# Nanobody variants against YjcQ

A strand tyrosine of YjcQ, a protein from Bacillales, lay where the CDR1 and CDR3 loops of the starting nanobody met the target. Nearby helices offered leucines, an isoleucine and a methionine, and a loop added an aspartate.

Target sequence: MINEEIKKLSDILLQSLYDYHFANNGGSYTLPKAMVNADASSKHAIEYLIEQGYAIDSGQGSENLVLAITAQGMDYINNK

Starting nanobody (VHH) sequence: QVQLVESGGALVQPGGSLRLSCAASGFIKGFDWVSWYRQAPGKEREWVAAILEGIDFRSYEDSVKGRFTISRDDARNTVYLQMNSLKPEDTAVYYCARNVQRGNYSYYYWGQGTQVTVSS

A model of the two together, with the target as the first chain:
């Protein structure tokens, strides 16, 4: 079971990706890895979203996370 | 024409407080995030805190949690960094940065910095 604080943060971040997706007709949201890695809670929340299949990161090998919500992530937001 | 202007840097004693301001003009409301970075002499610039536009999400580098608070005033298009319990290690030039997201593009705008010095 995930820490309740991390779960709440992951829900907030996923909602942002959901809103971004519909505002931009898709697209990926960019966050600098330095920002994420410096805040352990943010790092864990994002790792959780990826592990659950709610988001994907396509910025592998770059200075940035390039995050997009998945169909599973959208289903989660719509049913919660 | 986009512009970021930092202000509020000063000399303070250890244990003191300062509030930094980052005033923005020429930006369109959206999904931007605004960050504070700092750079001490001879060191690389490091991230300090960030706030996402449009939602109540704030994140902090672990060493400033509980001492620094990032906030925004949407009417003035300004982001603040309230710094309490300042230590000599917080001495640096503080920079405001705004990351602008548009479709699949992401780009940065930077201010020129404001000096914070924590010393007796």

All structures and effects came from comparing computed models, and none was measured. Residues are numbered sequentially along each chain, not by an antibody scheme. Each swap was made in the nanobody and judged against the template, the best design up to that point.

## Phe57 to Pro

Swapping Phe57 to Pro was predicted to destabilize the complex. The CDR2 phenylalanine had rested against the target's helical Leu9, Ile12 and Leu13, and the variant could not be placed reliably. Proline probably covered too little of this hydrophobic patch and may also have distorted the loop.

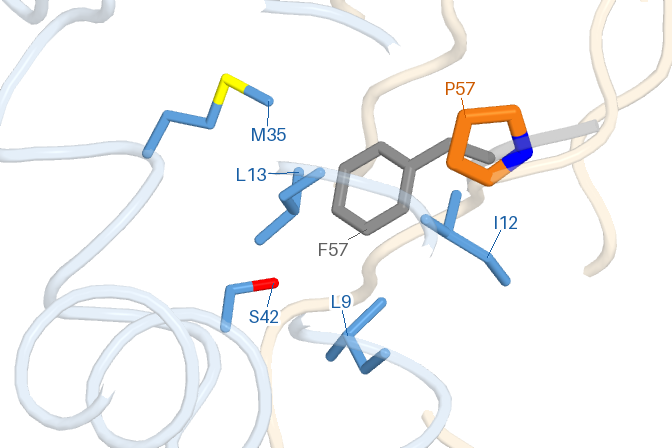
Phe57 to Pro laid onto the template's pose, with the old side chain gray, the new one orange, and target residues including Leu9, Ile12 and Leu13 blue. Dashes in these pictures mark polar contacts in a single prediction; some don't hold up in repeat predictions, and the text doesn't count them.

## Ser59 to Asp

Ser59 to Asp was predicted to destabilize the complex. This CDR2 serine had touched target Asp39, and no dependable binding position emerged after the swap. Repulsion between neighbouring carboxylates was a likely cause.

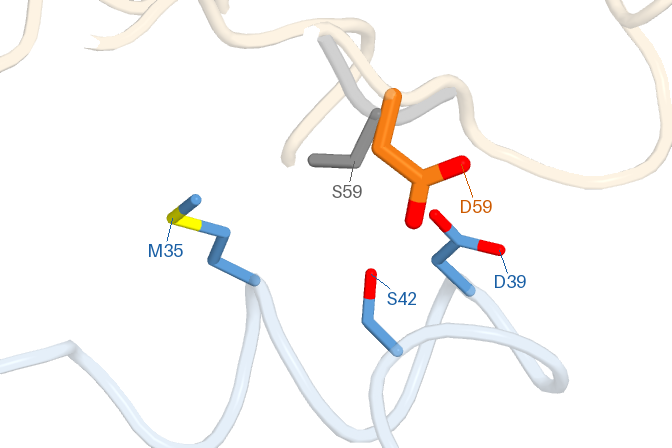
Ser59 to Asp laid onto the template's pose, beside target Met35, Asp39 and Ser42.

## Asn104 to Asp

With Asn104 to Asp, predicted stability stayed about the same. Both CDR3 side chains hydrogen-bonded to the backbone of target Ser28, which suggested that the contact tolerated a negative charge. The template kept Asn104.

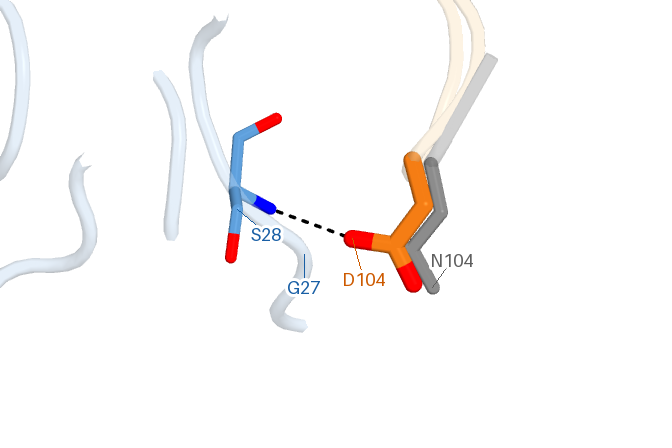
Asn104 to Asp beside target Gly27 and Ser28.

## Phe57 to Ala

Trimming Phe57 to Ala was predicted to destabilize the complex. Without the ring against target Leu9, Ile12 and Leu13, the nanobody's placement became uncertain. Alanine is nonpolar, but its methyl group was presumably too small to span the patch.

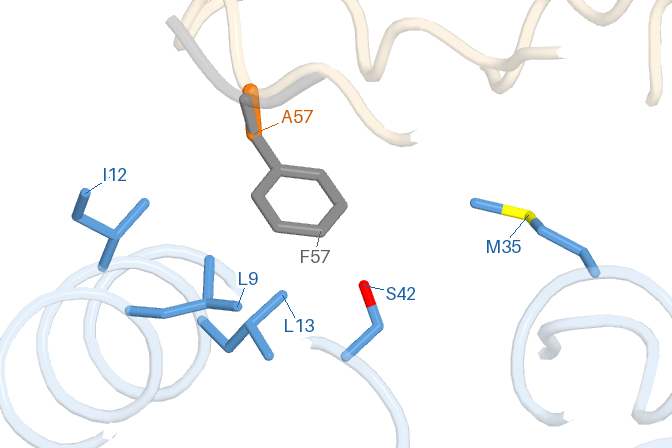
Phe57 to Ala laid onto the template's pose, facing target Leu9, Ile12 and Leu13.

## Trp33 to Pro, Phe57 to Ile, Ser106 to Tyr

Together, Trp33 to Pro, Phe57 to Ile and Ser106 to Tyr were predicted to destabilize the complex. Trp33 in CDR1 had covered target Tyr29, Leu31 and Met35, Phe57 the helical patch, and Ser106 in CDR3 target Thr30. The variant had no trustworthy pose. Losing both aromatic side chains may have been costly, but the swaps could not be separated.

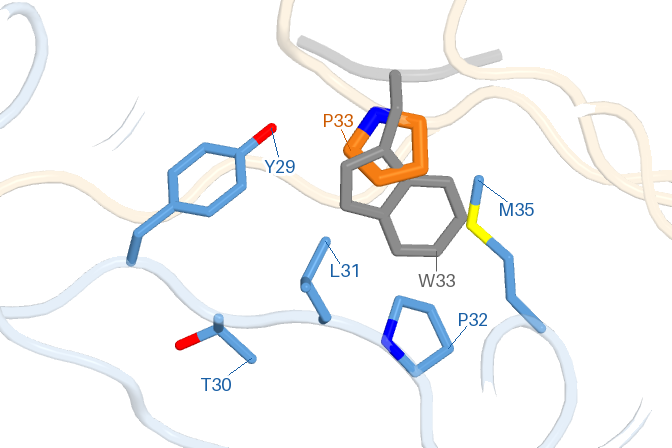
Trp33 to Pro with target Tyr29, Leu31 and Met35.

## Ala50 to Tyr, Phe57 to Gln, Ser106 to Glu

A less stable complex was predicted for Ala50 to Tyr, Phe57 to Gln and Ser106 to Glu. The original residues had met target Met35, the helical patch and Thr30, respectively, and the new contacts could not be established. Tyrosine might have crowded the methionine, or glutamine might have been too polar for the patch.

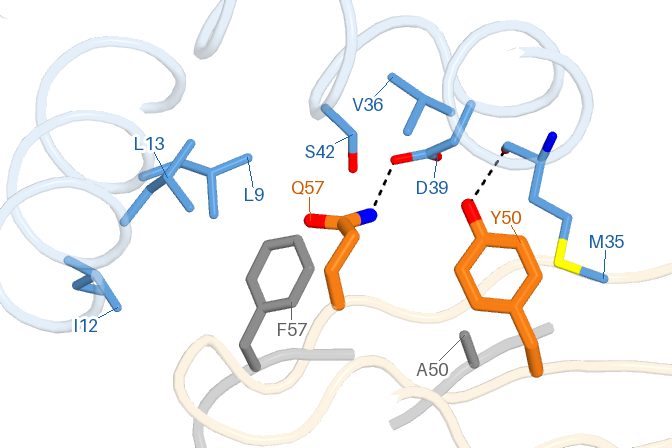
Phe57 to Gln and Ala50 to Tyr near target Leu9, Ile12, Leu13 and Met35.

## Phe57 to Asn

On its own, Phe57 to Asn was predicted to destabilize the complex. Packing against target Leu9, Ile12 and Leu13 gave way to an uncertain arrangement. A short amide seemed a poor match for hydrocarbon side chains, which offer it no hydrogen bonds.

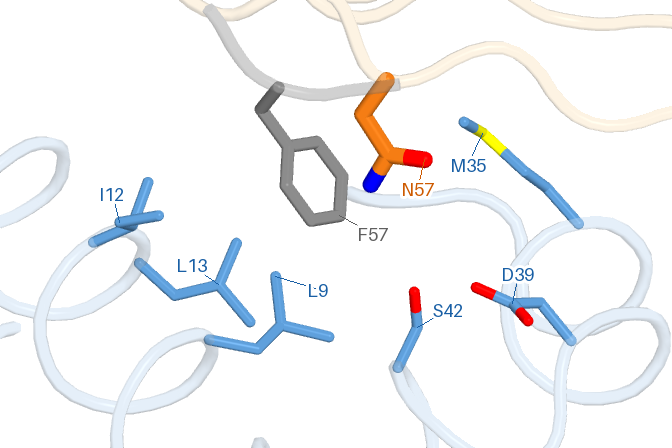
Phe57 to Asn opposite target Leu9, Ile12 and Leu13.

## Leu52 to Gly, Phe57 to Leu, Ser59 to Asp

The CDR2 swaps Leu52 to Gly, Phe57 to Leu and Ser59 to Asp were predicted to destabilize the complex. Leu52 had only grazed target Ser16 and Tyr29, while Phe57 had met the helical patch and Ser59 target Asp39. No reliable pose remained. Because the aspartate had been unfavorable alone, the result said little about the other two swaps.

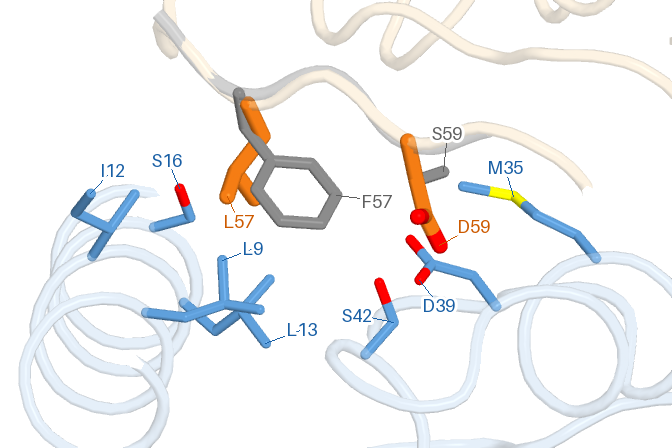
Phe57 to Leu and Ser59 to Asp laid onto the template's pose, near target Leu9, Ile12, Leu13 and Asp39.

## Ser59 to Tyr, Gly103 to Ile, Ser106 to Lys

Combining Ser59 to Tyr, Gly103 to Ile and Ser106 to Lys was predicted to destabilize the complex. The backbone of Gly103 in CDR3 had hydrogen-bonded to target Tyr20 and Asn24, and the serines had touched target Asp39 and Thr30. The variant's position was unresolved. Every swap added bulk, so crowding at any of these sites was plausible.

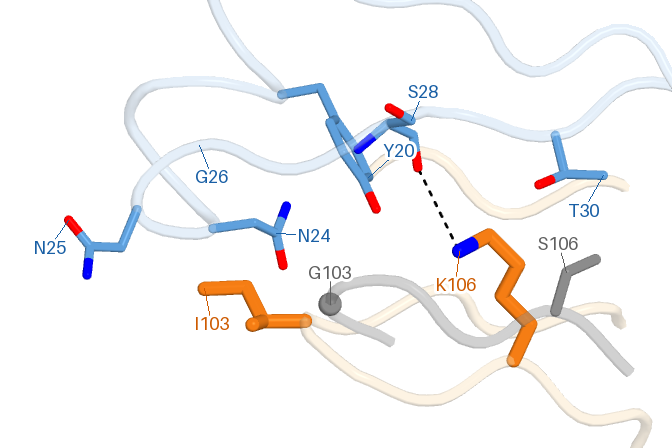
Gly103 to Ile and Ser106 to Lys with target Tyr20, Asn24 and Thr30.

## Ile55 to Val

Ile55 to Val was predicted to stabilize the complex, and this variant became the template. The CDR2 residue lay against target Ile12 both before and after. Elsewhere, framework Trp47 gained contact with target Ala34, while binder Ser59 reached target Met35 and hydrogen-bonded to target Ser42. The shorter side chain may have let the neighbouring surface settle closer while preserving its own hydrophobic contact.

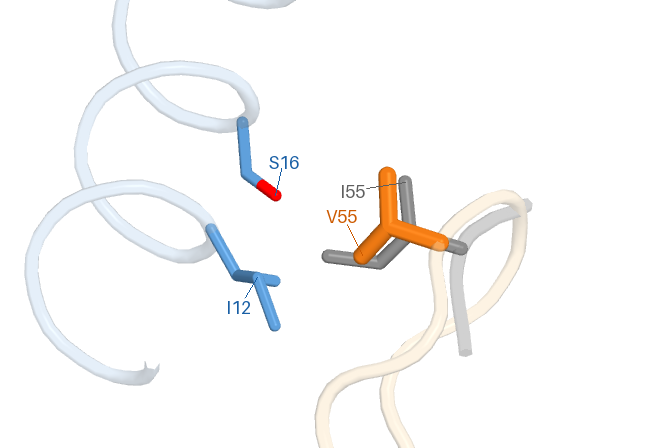
Ile55 to Val beside target Ile12 and Ser16.

## Phe57 to Val, Asn104 to Ile, Ser106 to Lys

On the new template, Phe57 to Val, Asn104 to Ile and Ser106 to Lys were predicted to destabilize the complex greatly. The helical patch contact, the bond to the backbone of target Ser28 and the contact with target Thr30 had no clear successors in an unreliable model. Valine's short reach and isoleucine's lack of a polar group could both have contributed.

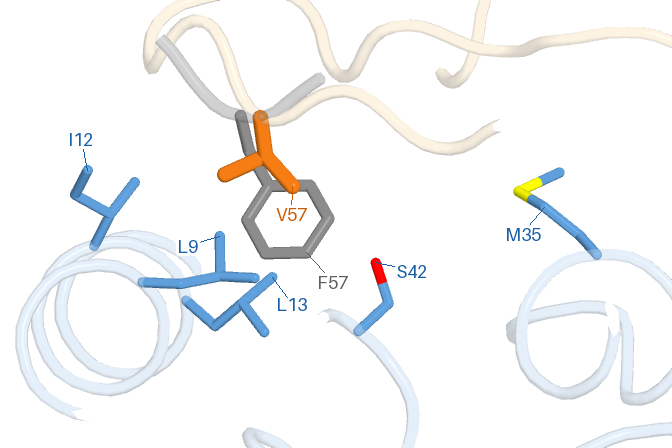
Phe57 to Val facing target Leu9, Ile12 and Leu13.

## Trp33 to Ile, Phe57 to Leu, Gln101 to Asn

Predicted stability fell with Trp33 to Ile, Phe57 to Leu and Gln101 to Asn. Ile33 still touched target Tyr29 and Leu31, but lacked the tryptophan's reach to Pro32 and Met35 and its hydrogen bonds to Tyr29 and the Thr30 backbone. Leu57 met target Ser42 instead of the helical patch, whereas Asn101 in CDR3 preserved the glutamine's contacts with target Tyr20, Tyr29 and Thr30.

Among other shifts, binder Ser59 traded its hydrogen bonds with target Asp39 and Ser42 for one to the Met35 backbone. The losses pointed toward position 33 or 57 without isolating either.

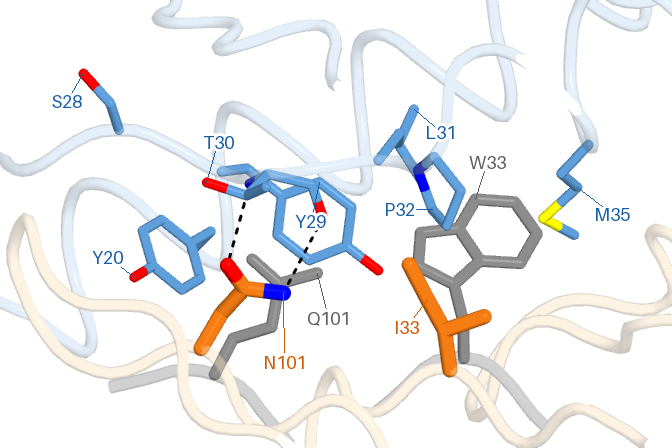
Trp33 to Ile and Gln101 to Asn around target Tyr20, Tyr29, Thr30 and Leu31.

## Phe57 to Met, Ser59 to Tyr, Gly103 to Leu

A large destabilization was predicted for Phe57 to Met, Ser59 to Tyr and Gly103 to Leu. In the template, Phe57 had covered the helical patch, Ser59 had bonded to target Asp39 and Ser42, and the Gly103 backbone to target Tyr20 and Asn24. The variant found no convincing placement. Tyrosine may have been too long to put its hydroxyl where serine's had been, though all three swaps remained suspects.

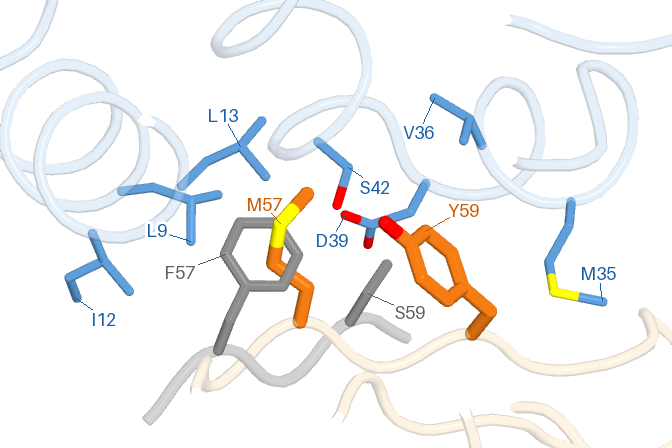
Phe57 to Met and Ser59 to Tyr near target Leu9, Leu13, Asp39 and Ser42.

## Leu52 to Ile, Ser59 to Gly, Asn104 to Met

Leu52 to Ile, Ser59 to Gly and Asn104 to Met were predicted to destabilize the complex severely. Leu52 had leaned on target Tyr29, while Ser59 had bonded to target Asp39 and Ser42, and Asn104 to target Ser28. The pose became uncertain even with Phe57 intact, perhaps because neither glycine nor methionine could replace those side-chain hydrogen bonds.

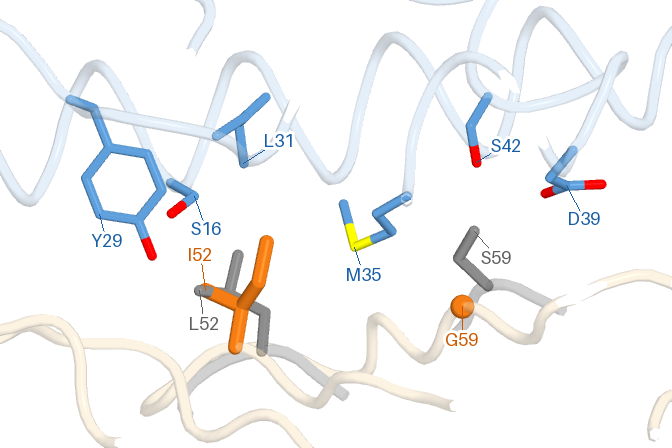
Leu52 to Ile and Ser59 to Gly with target Tyr29, Met35, Asp39 and Ser42.

## Trp33 to Leu, Gln101 to Leu, Gly103 to His

Together, Trp33 to Leu, Gln101 to Leu and Gly103 to His were predicted to stabilize the complex greatly, and all three entered the template. Of the tryptophan's partners, Leu33 retained only target Pro32. Leu101 stayed against target Tyr20, Tyr29 and Thr30 but gave up the bond to the Thr30 backbone. His103 kept a backbone bond to target Tyr20 and used its side chain to bond with the backbone of target Asn24.

Binder Phe31 also lost its contacts with target Tyr29, and binder Arg102 its bond to target Tyr20. The histidine may have helped, but the contacts did not explain so large a gain.

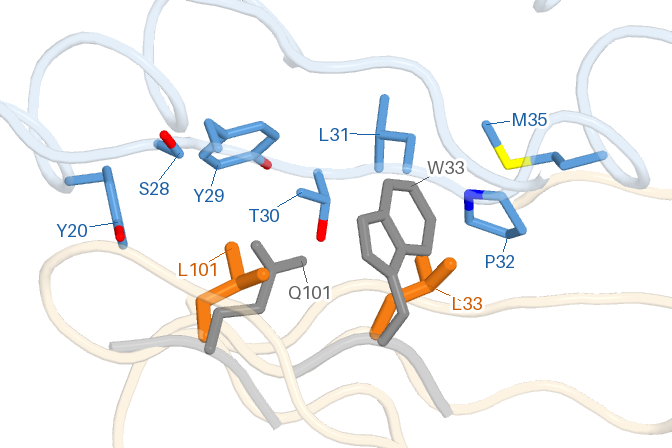
Trp33 to Leu and Gln101 to Leu around target Tyr20, Tyr29, Thr30 and Pro32.

## Phe57 to Thr, Asn99 to Ile, Tyr108 to Pro

With Phe57 to Thr, Asn99 to Ile and Tyr108 to Pro, the complex was predicted to be far less stable. Phe57 had contacted target Leu9, Leu13 and Met35. In CDR3, Asn99 had hydrogen-bonded to target Thr30 and Tyr108 to target Asn64. No credible pose was obtained, possibly because hydrophobic cover and polar groups were removed at once.

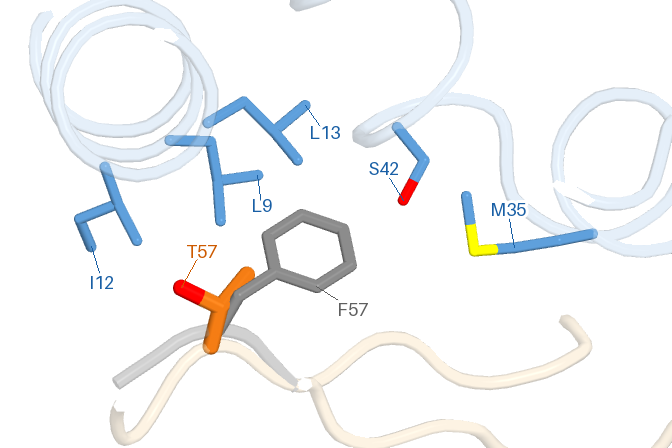
Phe57 to Thr laid onto the template's pose, facing target Leu9, Leu13 and Met35.

## Asp56 to Trp

The single swap Asp56 to Trp was predicted to destabilize the complex sharply. The CDR2 aspartate had only brushed target Ile12, yet the variant could not be positioned with confidence. So slight a contact did not account for the effect. The bulky indole may have disturbed the loop between binder Val55 and Phe57.

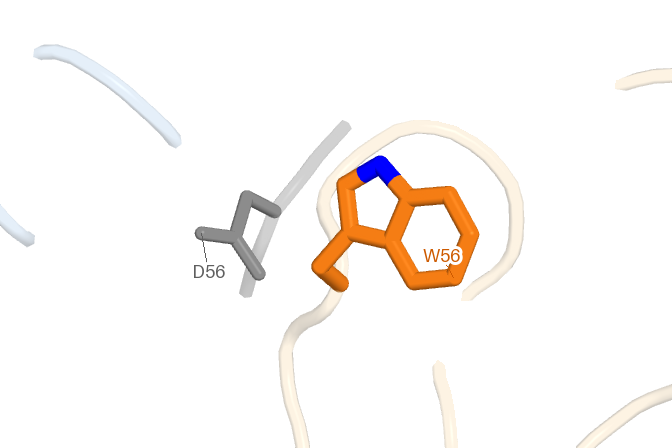
Asp56 to Trp, with no target residue near enough to be drawn.

## Leu33 to Ile, Asn99 to Leu, Leu101 to Gln

Combining Leu33 to Ile, Asn99 to Leu and Leu101 to Gln was predicted to stabilize the complex, and the swaps were kept. Ile33 held on to target Pro32 and added Tyr29 and Leu31. Leu99 exchanged hydrogen bonds to target Thr30 for packing against Thr30 and Pro32, while Gln101 restored its bond to the Thr30 backbone. Binder Phe31 returned to target Tyr29, and the His103 backbone bonded to target Asn24.

Fuller coverage of the target strand was a plausible explanation. Ile33 had also appeared in a destabilizing variant and Leu101 in a stabilizing one, so the credit belonged to the combination.

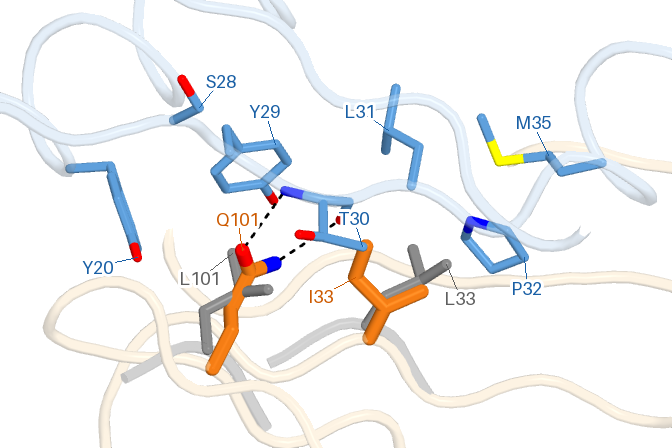
Leu101 to Gln and Leu33 to Ile along target Tyr29, Thr30, Leu31 and Pro32.

## The resulting design

This last variant was the best overall, with a complex predicted to be far more stable than the starting one. Its net swaps were Trp33 to Ile, Ile55 to Val, Asn99 to Leu and Gly103 to His.

Final sequence: QVQLVESGGALVQPGGSLRLSCAASGFIKGFDIVSWYRQAPGKEREWVAAILEGVDFRSYEDSVKGRFTISRDDARNTVYLQMNSLKPEDTAVYYCARLVQRHNYSYYYWGQGTQVTVSS

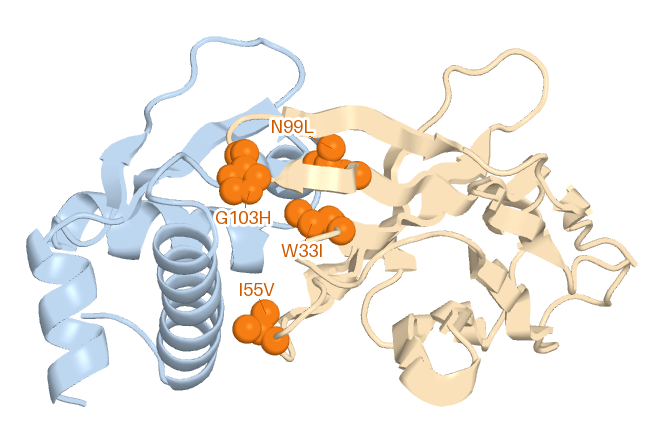
The whole final complex, with the target pale blue, the nanobody pale orange and side chains that differ from the start as orange spheres.

## What the predictions favored against YjcQ

At the target's hydrophobic patch of Leu9, Ile12, Leu13 and Met35, the predictions favored phenylalanine at binder position 57, with valine preferred over isoleucine at 55. Next to it they favored the small, neutral Ser59, bonded to target Asp39 and Ser42. Framework Trp47 lay over target Ala34, Met35 and Ala38, and framework Lys65 formed a salt bridge with target Asp39, although neither was varied.

Along the target strand from Tyr29 to Pro32, the favored binder combination was aromatic Phe31, aliphatic Ile33 and Leu99, and Gln101 bonded to the target backbone, with His103 beside target Asn24. These preferences rested on grouped swaps and modelled contacts.

The clearest things to avoid were proline, alanine or asparagine at binder position 57, aspartate at 59 and tryptophan at 56. Every variant that replaced Phe57 or Ser59, alone or with other swaps, was predicted to destabilize the complex.